Researcher: The target is a DUF1990 domain-containing protein: MQYVRDDLREKITTVEVDSEFSKIHLDFFFNYEIFPDYIIDSLCQWNKEGRKMKVGDTIVQQAFLPPIKGLSQKIIFAVRISEIIDQPERKGFSYETVDGHVEKGISIFTIEKNMEKSIFKIHTFSKPGNLLTSLVGPIFSVPYQSFCTKKALNNVKERIEKIKTQYNTV

The starting minibinder is: MDEKLFELLQRLVEAYRNDDEERRKKVLKELPQYMDKEIFEKIVRMIEEFKEAGMSAEVVAAFLYILLQKLRERAERRR

The two are predicted to dock like this:
């Protein structure tokens, strides 16, 4: 029996952000300050060029396994910004893996209005058997990817809610 | 000496592979005597965060094994 084995695995993960969408300051978000740096450290092309993110820009990422700097195996990969989303109630960006030793993956990062609050959404399409899976096996790589996603969700949520608190006390 | 540290870490890996709570607690109680306190606290926090994320003991063991290998590599470079 032939299975559709080249299908990208789709995953949507969200967190509620206790801030009105119109009040959110997203400079850090569009500077790709998404993951805690002990999990993933990044070099963004637009920072090297002294400008803002644009479509076609490259991010070089270094993931740490385990997430303890100095005591980790490093996985280095590059992604390219494929879309910048600027809609009245939905802002964000997407990227895809560039060619090399890393299998195809697409990630979409958005902040979206949800009534009087907001949602941070990470929406991914990935092929099983990526580089992480090759190093640690498929049983372990999916839980680690989920861990990283959860840390990113919480990191952005906390960053936004901290900024809200500063503005509310002024 | 690094040899006791590596022995304890190997025992910790095995305690997680076998899902042996008593052995892992015993090793974790002894382990901080043989490593830097800040590194030990990072390891404990990592284990706790993995557990809260629903990772199985077998997955935790795999990451502890990677950490053990990195520590052995560092020790070999300093000889």
């Amino acid at each position: 029996m032939q299975y559709v084995r080249d299908d990208l695995r789709e995953k949507i993960t969200t967190v509620e952000v206790d801030s009105e969408f119109s009040k959110i300051h997203l400079d850090f978000f569009f500077n790709y300050e998404i993951f805690p740096d002990y999990i993933i450290d990044s070099l963004c092309q637009w920072n090297k060029e002294g400008r803002k993110m644009k479509v076609g820009d490259t991010i070089v990422q270094q993931a740490f396994l385990p997430p303890i700097k100095g005591l980790s195996q490093k996985i280095i990969f590059a992604v390219r910004i494929s879309e910048i989303i600027d809609q009245p109630e939905r802002k964000g960006f997407s990227y895809e893996t560039v060619d090399g030793h890393v299998e195809k993956g697409i990630s979409i990062f958005t902040i979206e209005k949800n009534m009087e609050k907001s949602i941070f959404k990470i929406h991914t399409f990935s092929k099983p058997g990526n580089l992480l899976t090759s190093l640690v096996g498929p049983i372990f790589s999916v839980p680690y990817q989920s861990f990283c996603t959860k840390k990113a969700l919480n990191n952005v949520k906390e960053r936004i809610e901290k900024i809200k608190t500063q503005y509310n006390t002024v | 000496m690094d040899e006791k540290l590596f022995e304890l870490l190997q025992r910790l890996v095995e305690a997680y592979r076998n899902d042996d709570e008593e052995r892992r607690k015993k090793v974790l109680k002894e382990l901080p005597q043989y490593m830097d306190k800040e590194i030990f606290e990072k390891i404990v926090r990592m284990i706790e965060e993995f557990k809260e994320a629903g990772m199985s003991a077998e997955v935790v063991a795999a990451f502890l094994y990677i950490l053990l290998q990195k520590l052995r590599e560092r020790a070999e470079r300093r000889r």

Modeller: Every structure and every verdict on binding here comes from a computed prediction of the interface, not from measurement.

Researcher: The first candidate makes the binder replacements E49M and V59W. E49 in helix 3 forms a salt bridge with target K151, and V59 in helix 4 rests on target F140. What happens?

Modeller: The pair ranks lower than the start and is dropped. No reliable bound arrangement emerges. Methionine cannot form the salt bridge and tryptophan may be too bulky, so either could be responsible.

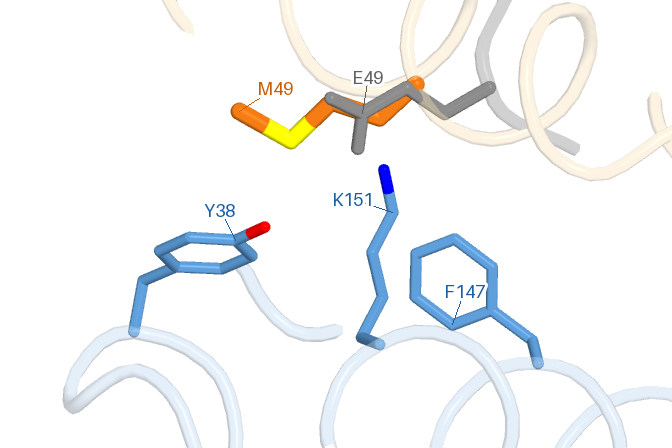
Binder E49M with target Y38, F147 and K151, showing the old side chain in gray, the new one in orange and target residues in blue. In every panel, a dashed line is a polar contact in that particular model; the text counts only contacts that most of the models share.

Researcher: What about R74K in helix 4, where the arginine lies against target L71?

Modeller: The ranking hardly moves, so the starting design stays. Lysine keeps that contact and hydrogen-bonds to the backbone of target G70, while binder L67 also reaches target L71. One long, positive side chain apparently substitutes for the other.

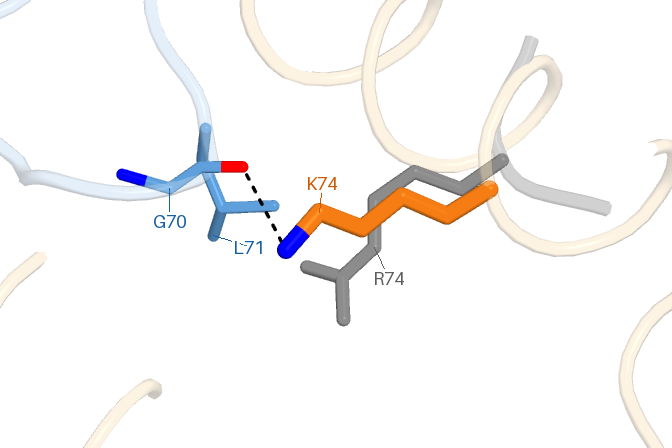
Binder R74K with target G70 and L71.

Researcher: And I43V with K70V? I43 in helix 3 grazes target I68, and K70 in helix 4 lies along target L71, S72 and Q73.

Modeller: This is computed to be favorable and becomes the best design so far. V43 still grazes I68, V70 keeps target L71 and S72, and the binder's own L71 loses touch with target L71. A compact nonpolar residue may suit that leucine-bearing loop, but neither replacement can be credited alone.

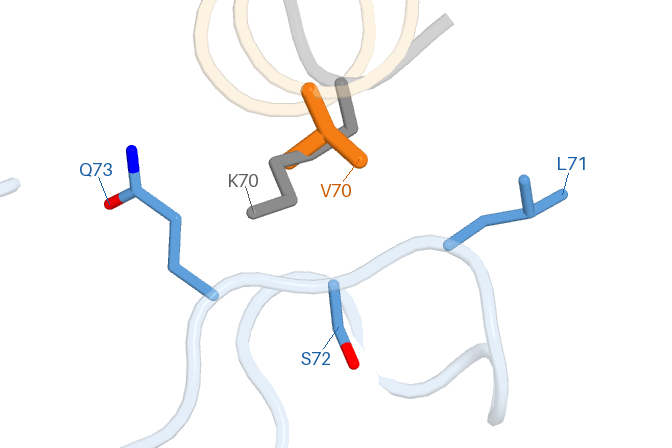
Binder K70V with target L71, S72 and Q73.

Researcher: On that design, how do E49P and F50R fare? E49 touches target F147 as well as K151, and its helix neighbor F50 sits against target P67, Y144 and F147.

Modeller: They rank far lower and are discarded. The binder can no longer be placed with confidence. Proline probably distorts helix 3 besides removing the salt bridge, and arginine brings a charge to a hydrophobic patch.

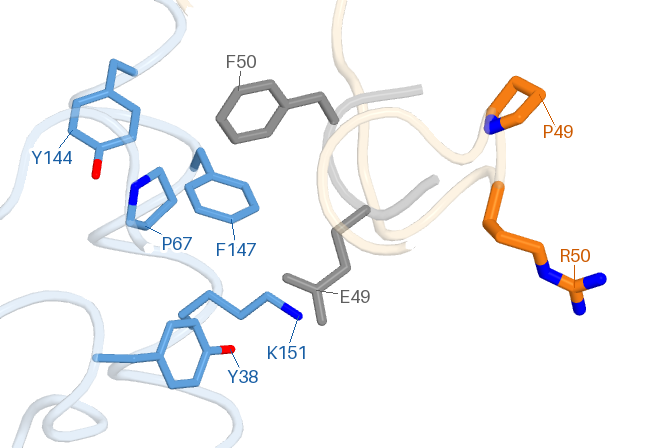
Binder F50R and E49P laid onto the earlier design's pose, with target Y38, P67, Y144, F147 and K151.

Researcher: What of E49D with F63L? E49 pairs with target K151, while F63 in helix 4 contacts target L65, P66 and Y144.

Modeller: The combination is computed to be unfavorable and is not kept. Its docking is uncertain. Aspartate retains the charge but may be too short to reach K151, and leucine may fit less well than the ring. The two effects cannot be separated.

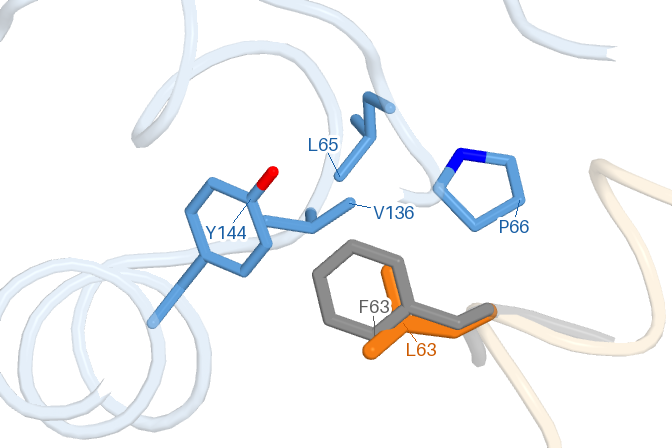
Binder F63L with target L65, P66, V136 and Y144.

Researcher: E76 in helix 4 has no lasting contact with the target. What does E76A do?

Modeller: It is roughly neutral, and E76 stays. Alanine makes no lasting contact either, which suggests the position lies outside the interface.

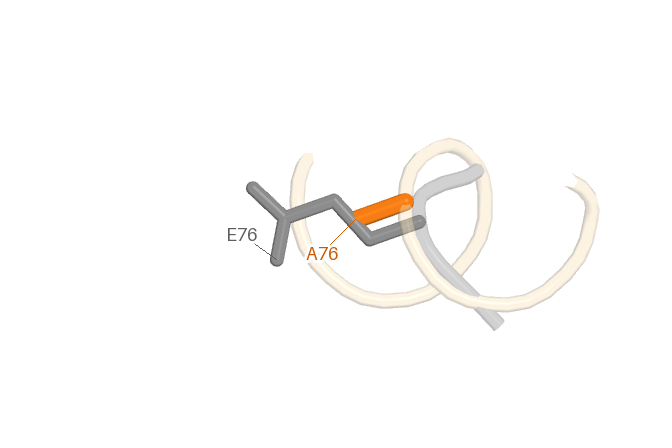
Binder E76A, with no target residue close enough to draw.

Researcher: And E49H alone, replacing the glutamate that meets target F147 and K151?

Modeller: That ranks far below the best design so far, so glutamate remains. No dependable complex is predicted. This single replacement shows that the position matters, probably because histidine lacks the negative charge that complements K151. Methionine and proline lack it too, and aspartate offers it with less reach.

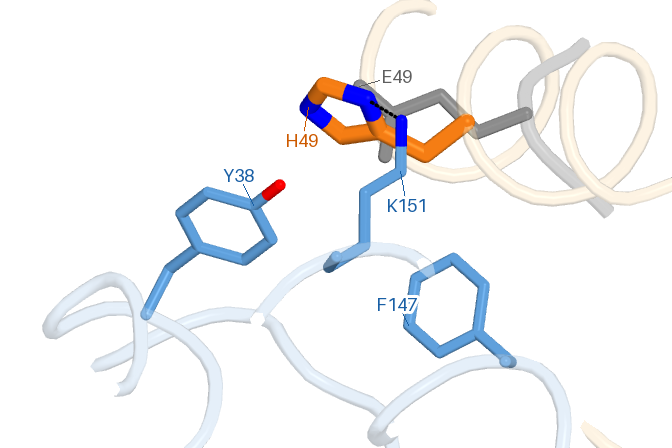
Binder E49H with target Y38, F147 and K151.

Researcher: S56, in the loop between helices 3 and 4, makes no consistent target contact. How does S56P compare?

Modeller: It ranks higher and is carried forward. The proline settles against target P143, and binder F63 gains target P67. The ring likely adds nonpolar contact while stiffening the turn in a useful shape.

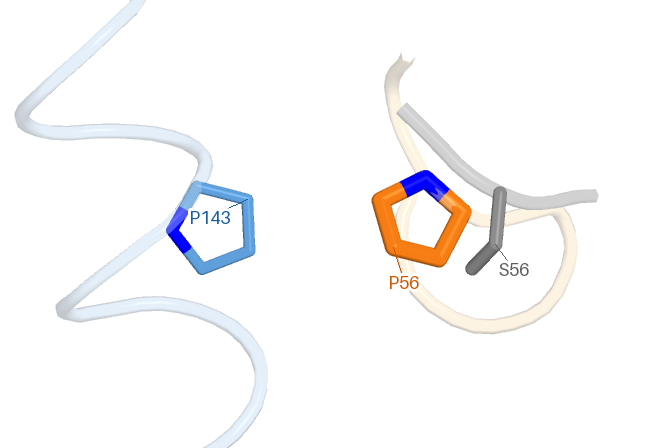
Binder S56P with target P143.

Researcher: What about E58I with V70K, both in helix 4? E58 has no persistent contact at this stage, and V70 touches target L71 and S72.

Modeller: The candidate comes out about level, and neither replacement is kept. I58 brushes target I139, and K70 regains target Q73. Binder R45 and E49 pick up target Y38 and binder L67 meets target L71, but F50 loses target Y144. The changes may offset one another, or valine at 70 may matter little.

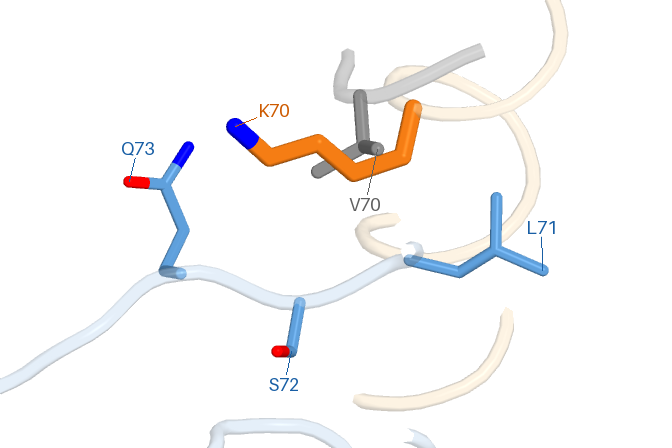
Binder V70K with target L71, S72 and Q73.

Researcher: Binder F63 now contacts target L65, P66, P67 and Y144. What does F63I give?

Modeller: A higher rank, making it the best design so far. Isoleucine keeps L65, P66 and Y144 and trades P67 for target P138. Binder V59 gains target P143, and binder L67 gains P66. The smaller, branched side chain may let helix 4 seat more snugly. An aromatic ring is evidently unnecessary, so the earlier result with leucine may reflect its different shape or the accompanying E49D.

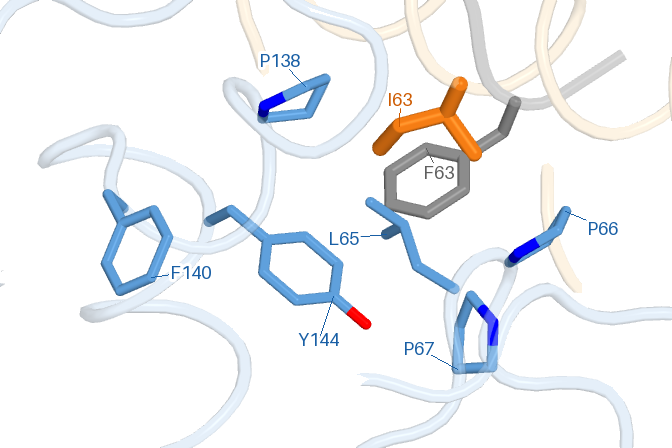
Binder F63I with target L65, P66, P67, P138, F140 and Y144.

Researcher: How about L9V with I39N? L9 in helix 1 has no regular target contact, and I39 in helix 3 leans on target L71.

Modeller: Together they are computed to be favorable, and both are adopted. V9 still has no such contact, and N39 still meets target L71. Binder L67 gains that leucine too, while V59 loses target P143 and I63 loses target L65. These contacts do not explain the gain or show which replacement supplies it.

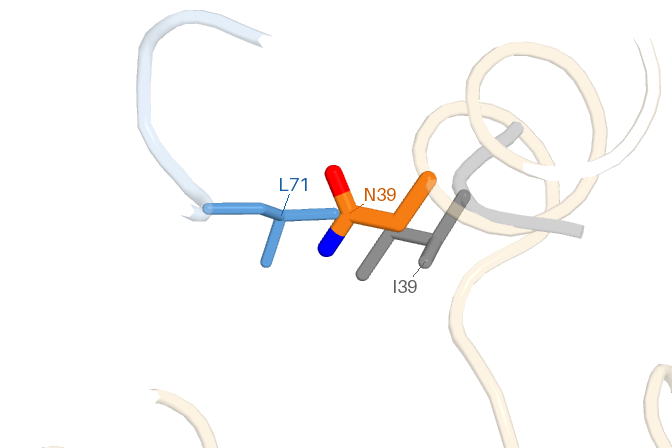
Binder I39N with target L71.

Researcher: And F50Y with E73D? F50 sits among target P67, Y144 and F147, and binder E73 in helix 4 just reaches target Q73.

Modeller: The pair is computed to be strongly unfavorable and is set aside. The prediction finds no trustworthy placement. Burying tyrosine's hydroxyl in a hydrophobic patch is a plausible cause, though aspartate, a poorer helix former than glutamate, could contribute.

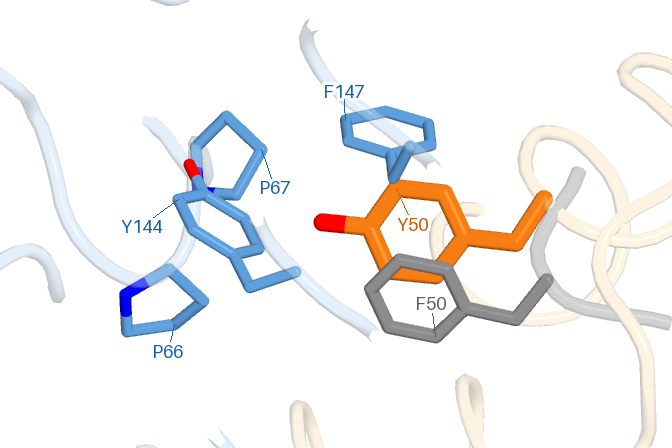
Binder F50Y with target P66, P67, Y144 and F147.

Researcher: A62 in helix 4 lightly touches target P138 and I139. What happens with A62Q?

Modeller: There is little change in rank, so alanine stays. Glutamine only skims P138, and its extra length presumably extends toward solvent.

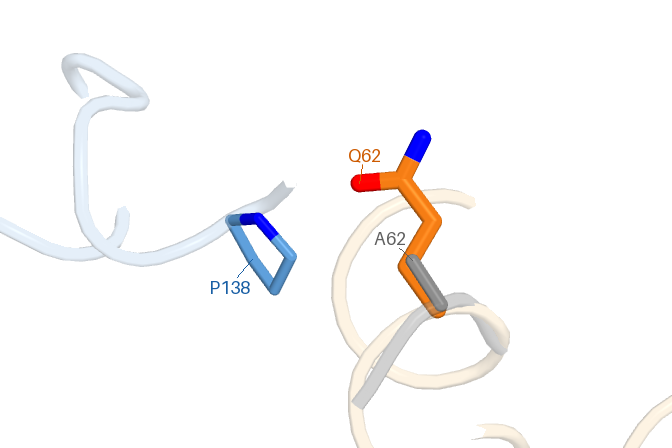
Binder A62Q with target P138.

Researcher: What about P56V, at the loop proline that rests on target P143?

Modeller: It ranks much lower, and proline is retained. Valine holds no stable target contact, although binder M46 gains target P66. Serine also lacks the P143 contact, so that loss may be only part of the cost. Valine's branching next to the backbone may also suit this turn poorly.

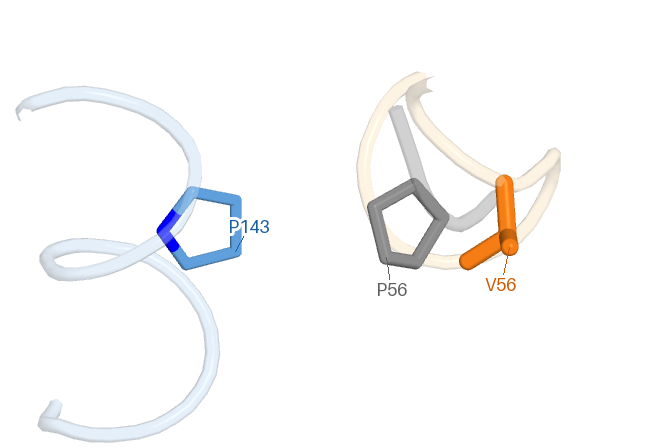
Binder P56V with target P143.

Researcher: How do E73Q and R74Q do in helix 4? Binder E73 grazes target Q73, and R74 now hydrogen-bonds to the backbone of target G70.

Modeller: They roughly tie with the best design so far and are left out. Both glutamines preserve those contacts. Binder E49 adds a hydrogen bond to target Y38 and packing against K151, and V59 regains target P143. Arginine, lysine and glutamine can all donate a hydrogen bond, which may explain the tolerance at 74.

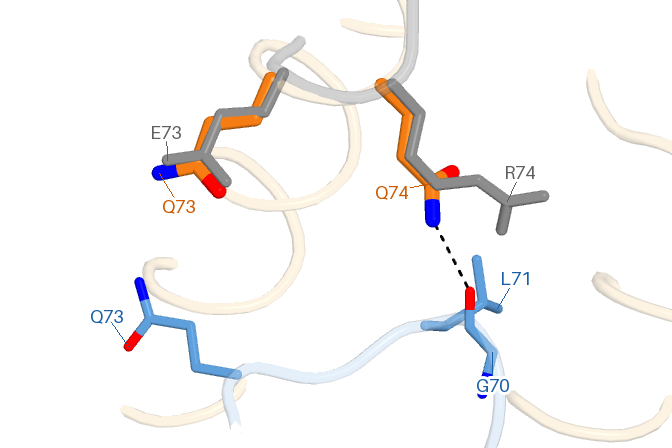
Binder R74Q and E73Q with target G70, L71 and Q73.

Researcher: K42 in helix 3 lies against target I68. What does K42D do?

Modeller: The result is essentially unchanged, and lysine stays. Aspartate still touches I68, while binder R45 and E49 gain contact with target Y38. The sign of the charge seems unimportant here.

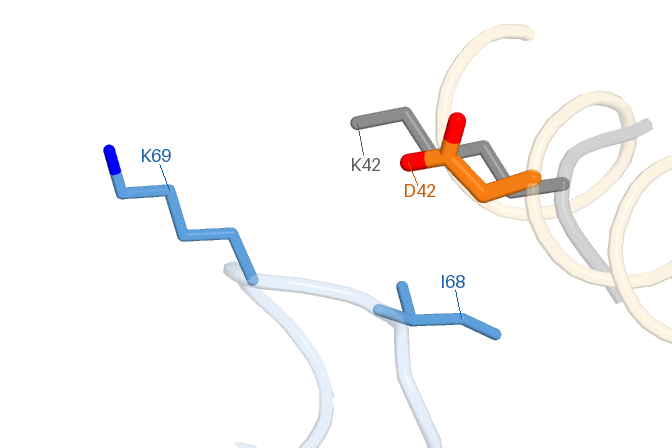
Binder K42D with target I68 and K69.

Researcher: And K42D together with V59L? K42 touches target I68, and V59 in helix 4 now only brushes target S141.

Modeller: This candidate ranks about the same and is not taken up. D42 keeps I68, and L59 spreads over target V136, F140 and P143. Binder R45 and E49 again reach target Y38, and R74 meets target L71. There appears to be room for leucine, but the added contacts bring no clear predicted benefit.

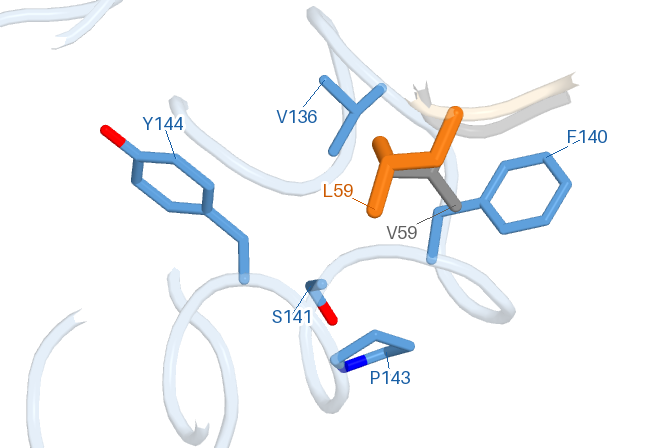
Binder V59L with target V136, F140, S141, P143 and Y144.

Researcher: Which design is best overall?

Modeller: The one carrying L9V, I39N, I43V, S56P, F63I and K70V. It ranks far higher than the start, and its interface is predicted with confidence. Its sequence is: MDEKLFELVQRLVEAYRNDDEERRKKVLKELPQYMDKENFEKVVRMIEEFKEAGMPAEVVAAILYILLQVLRERAERRR

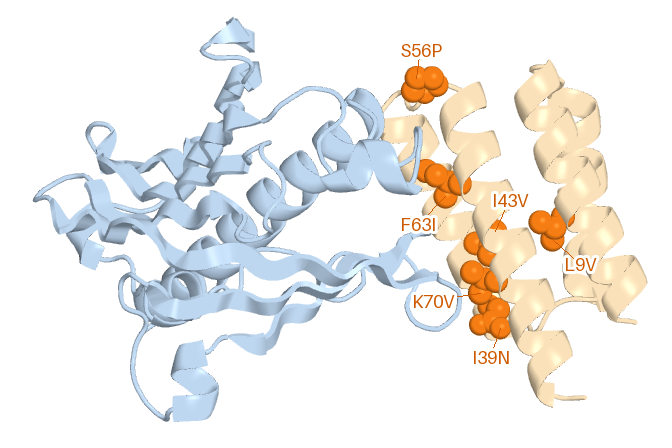
The whole final complex, with the target in pale blue, the binder in pale orange and side chains that differ from the start as orange spheres.

Researcher: What does this target want from a binder?

Modeller: The predictions favor a largely hydrophobic face, built from helices 3 and 4 and their connecting loop, with glutamate at binder position 49 to pair with target K151. Binder F50, A53 and M55 cover the patch around target Y144 and F147, and proline at 56 meets target P143. At 63, isoleucine is preferred to phenylalanine against target P66 and Y144. The nonpolar binder residues M46, I66, L67 and V70 line the target stretch from L65 to Q73, and a hydrogen-bond donor at 74 reaches the backbone of target G70.

Binder positions 42, 62, 74 and 76 tolerate the replacements tried, as 59 does leucine, so extra contacts alone do not promise stronger predicted binding. The clearest things to avoid are histidine at 49 and valine at 56. The predictions also lean against the other departures from glutamate at 49, a charged or hydroxyl-bearing side chain at 50, and tryptophan at 59, though that evidence comes only from paired replacements.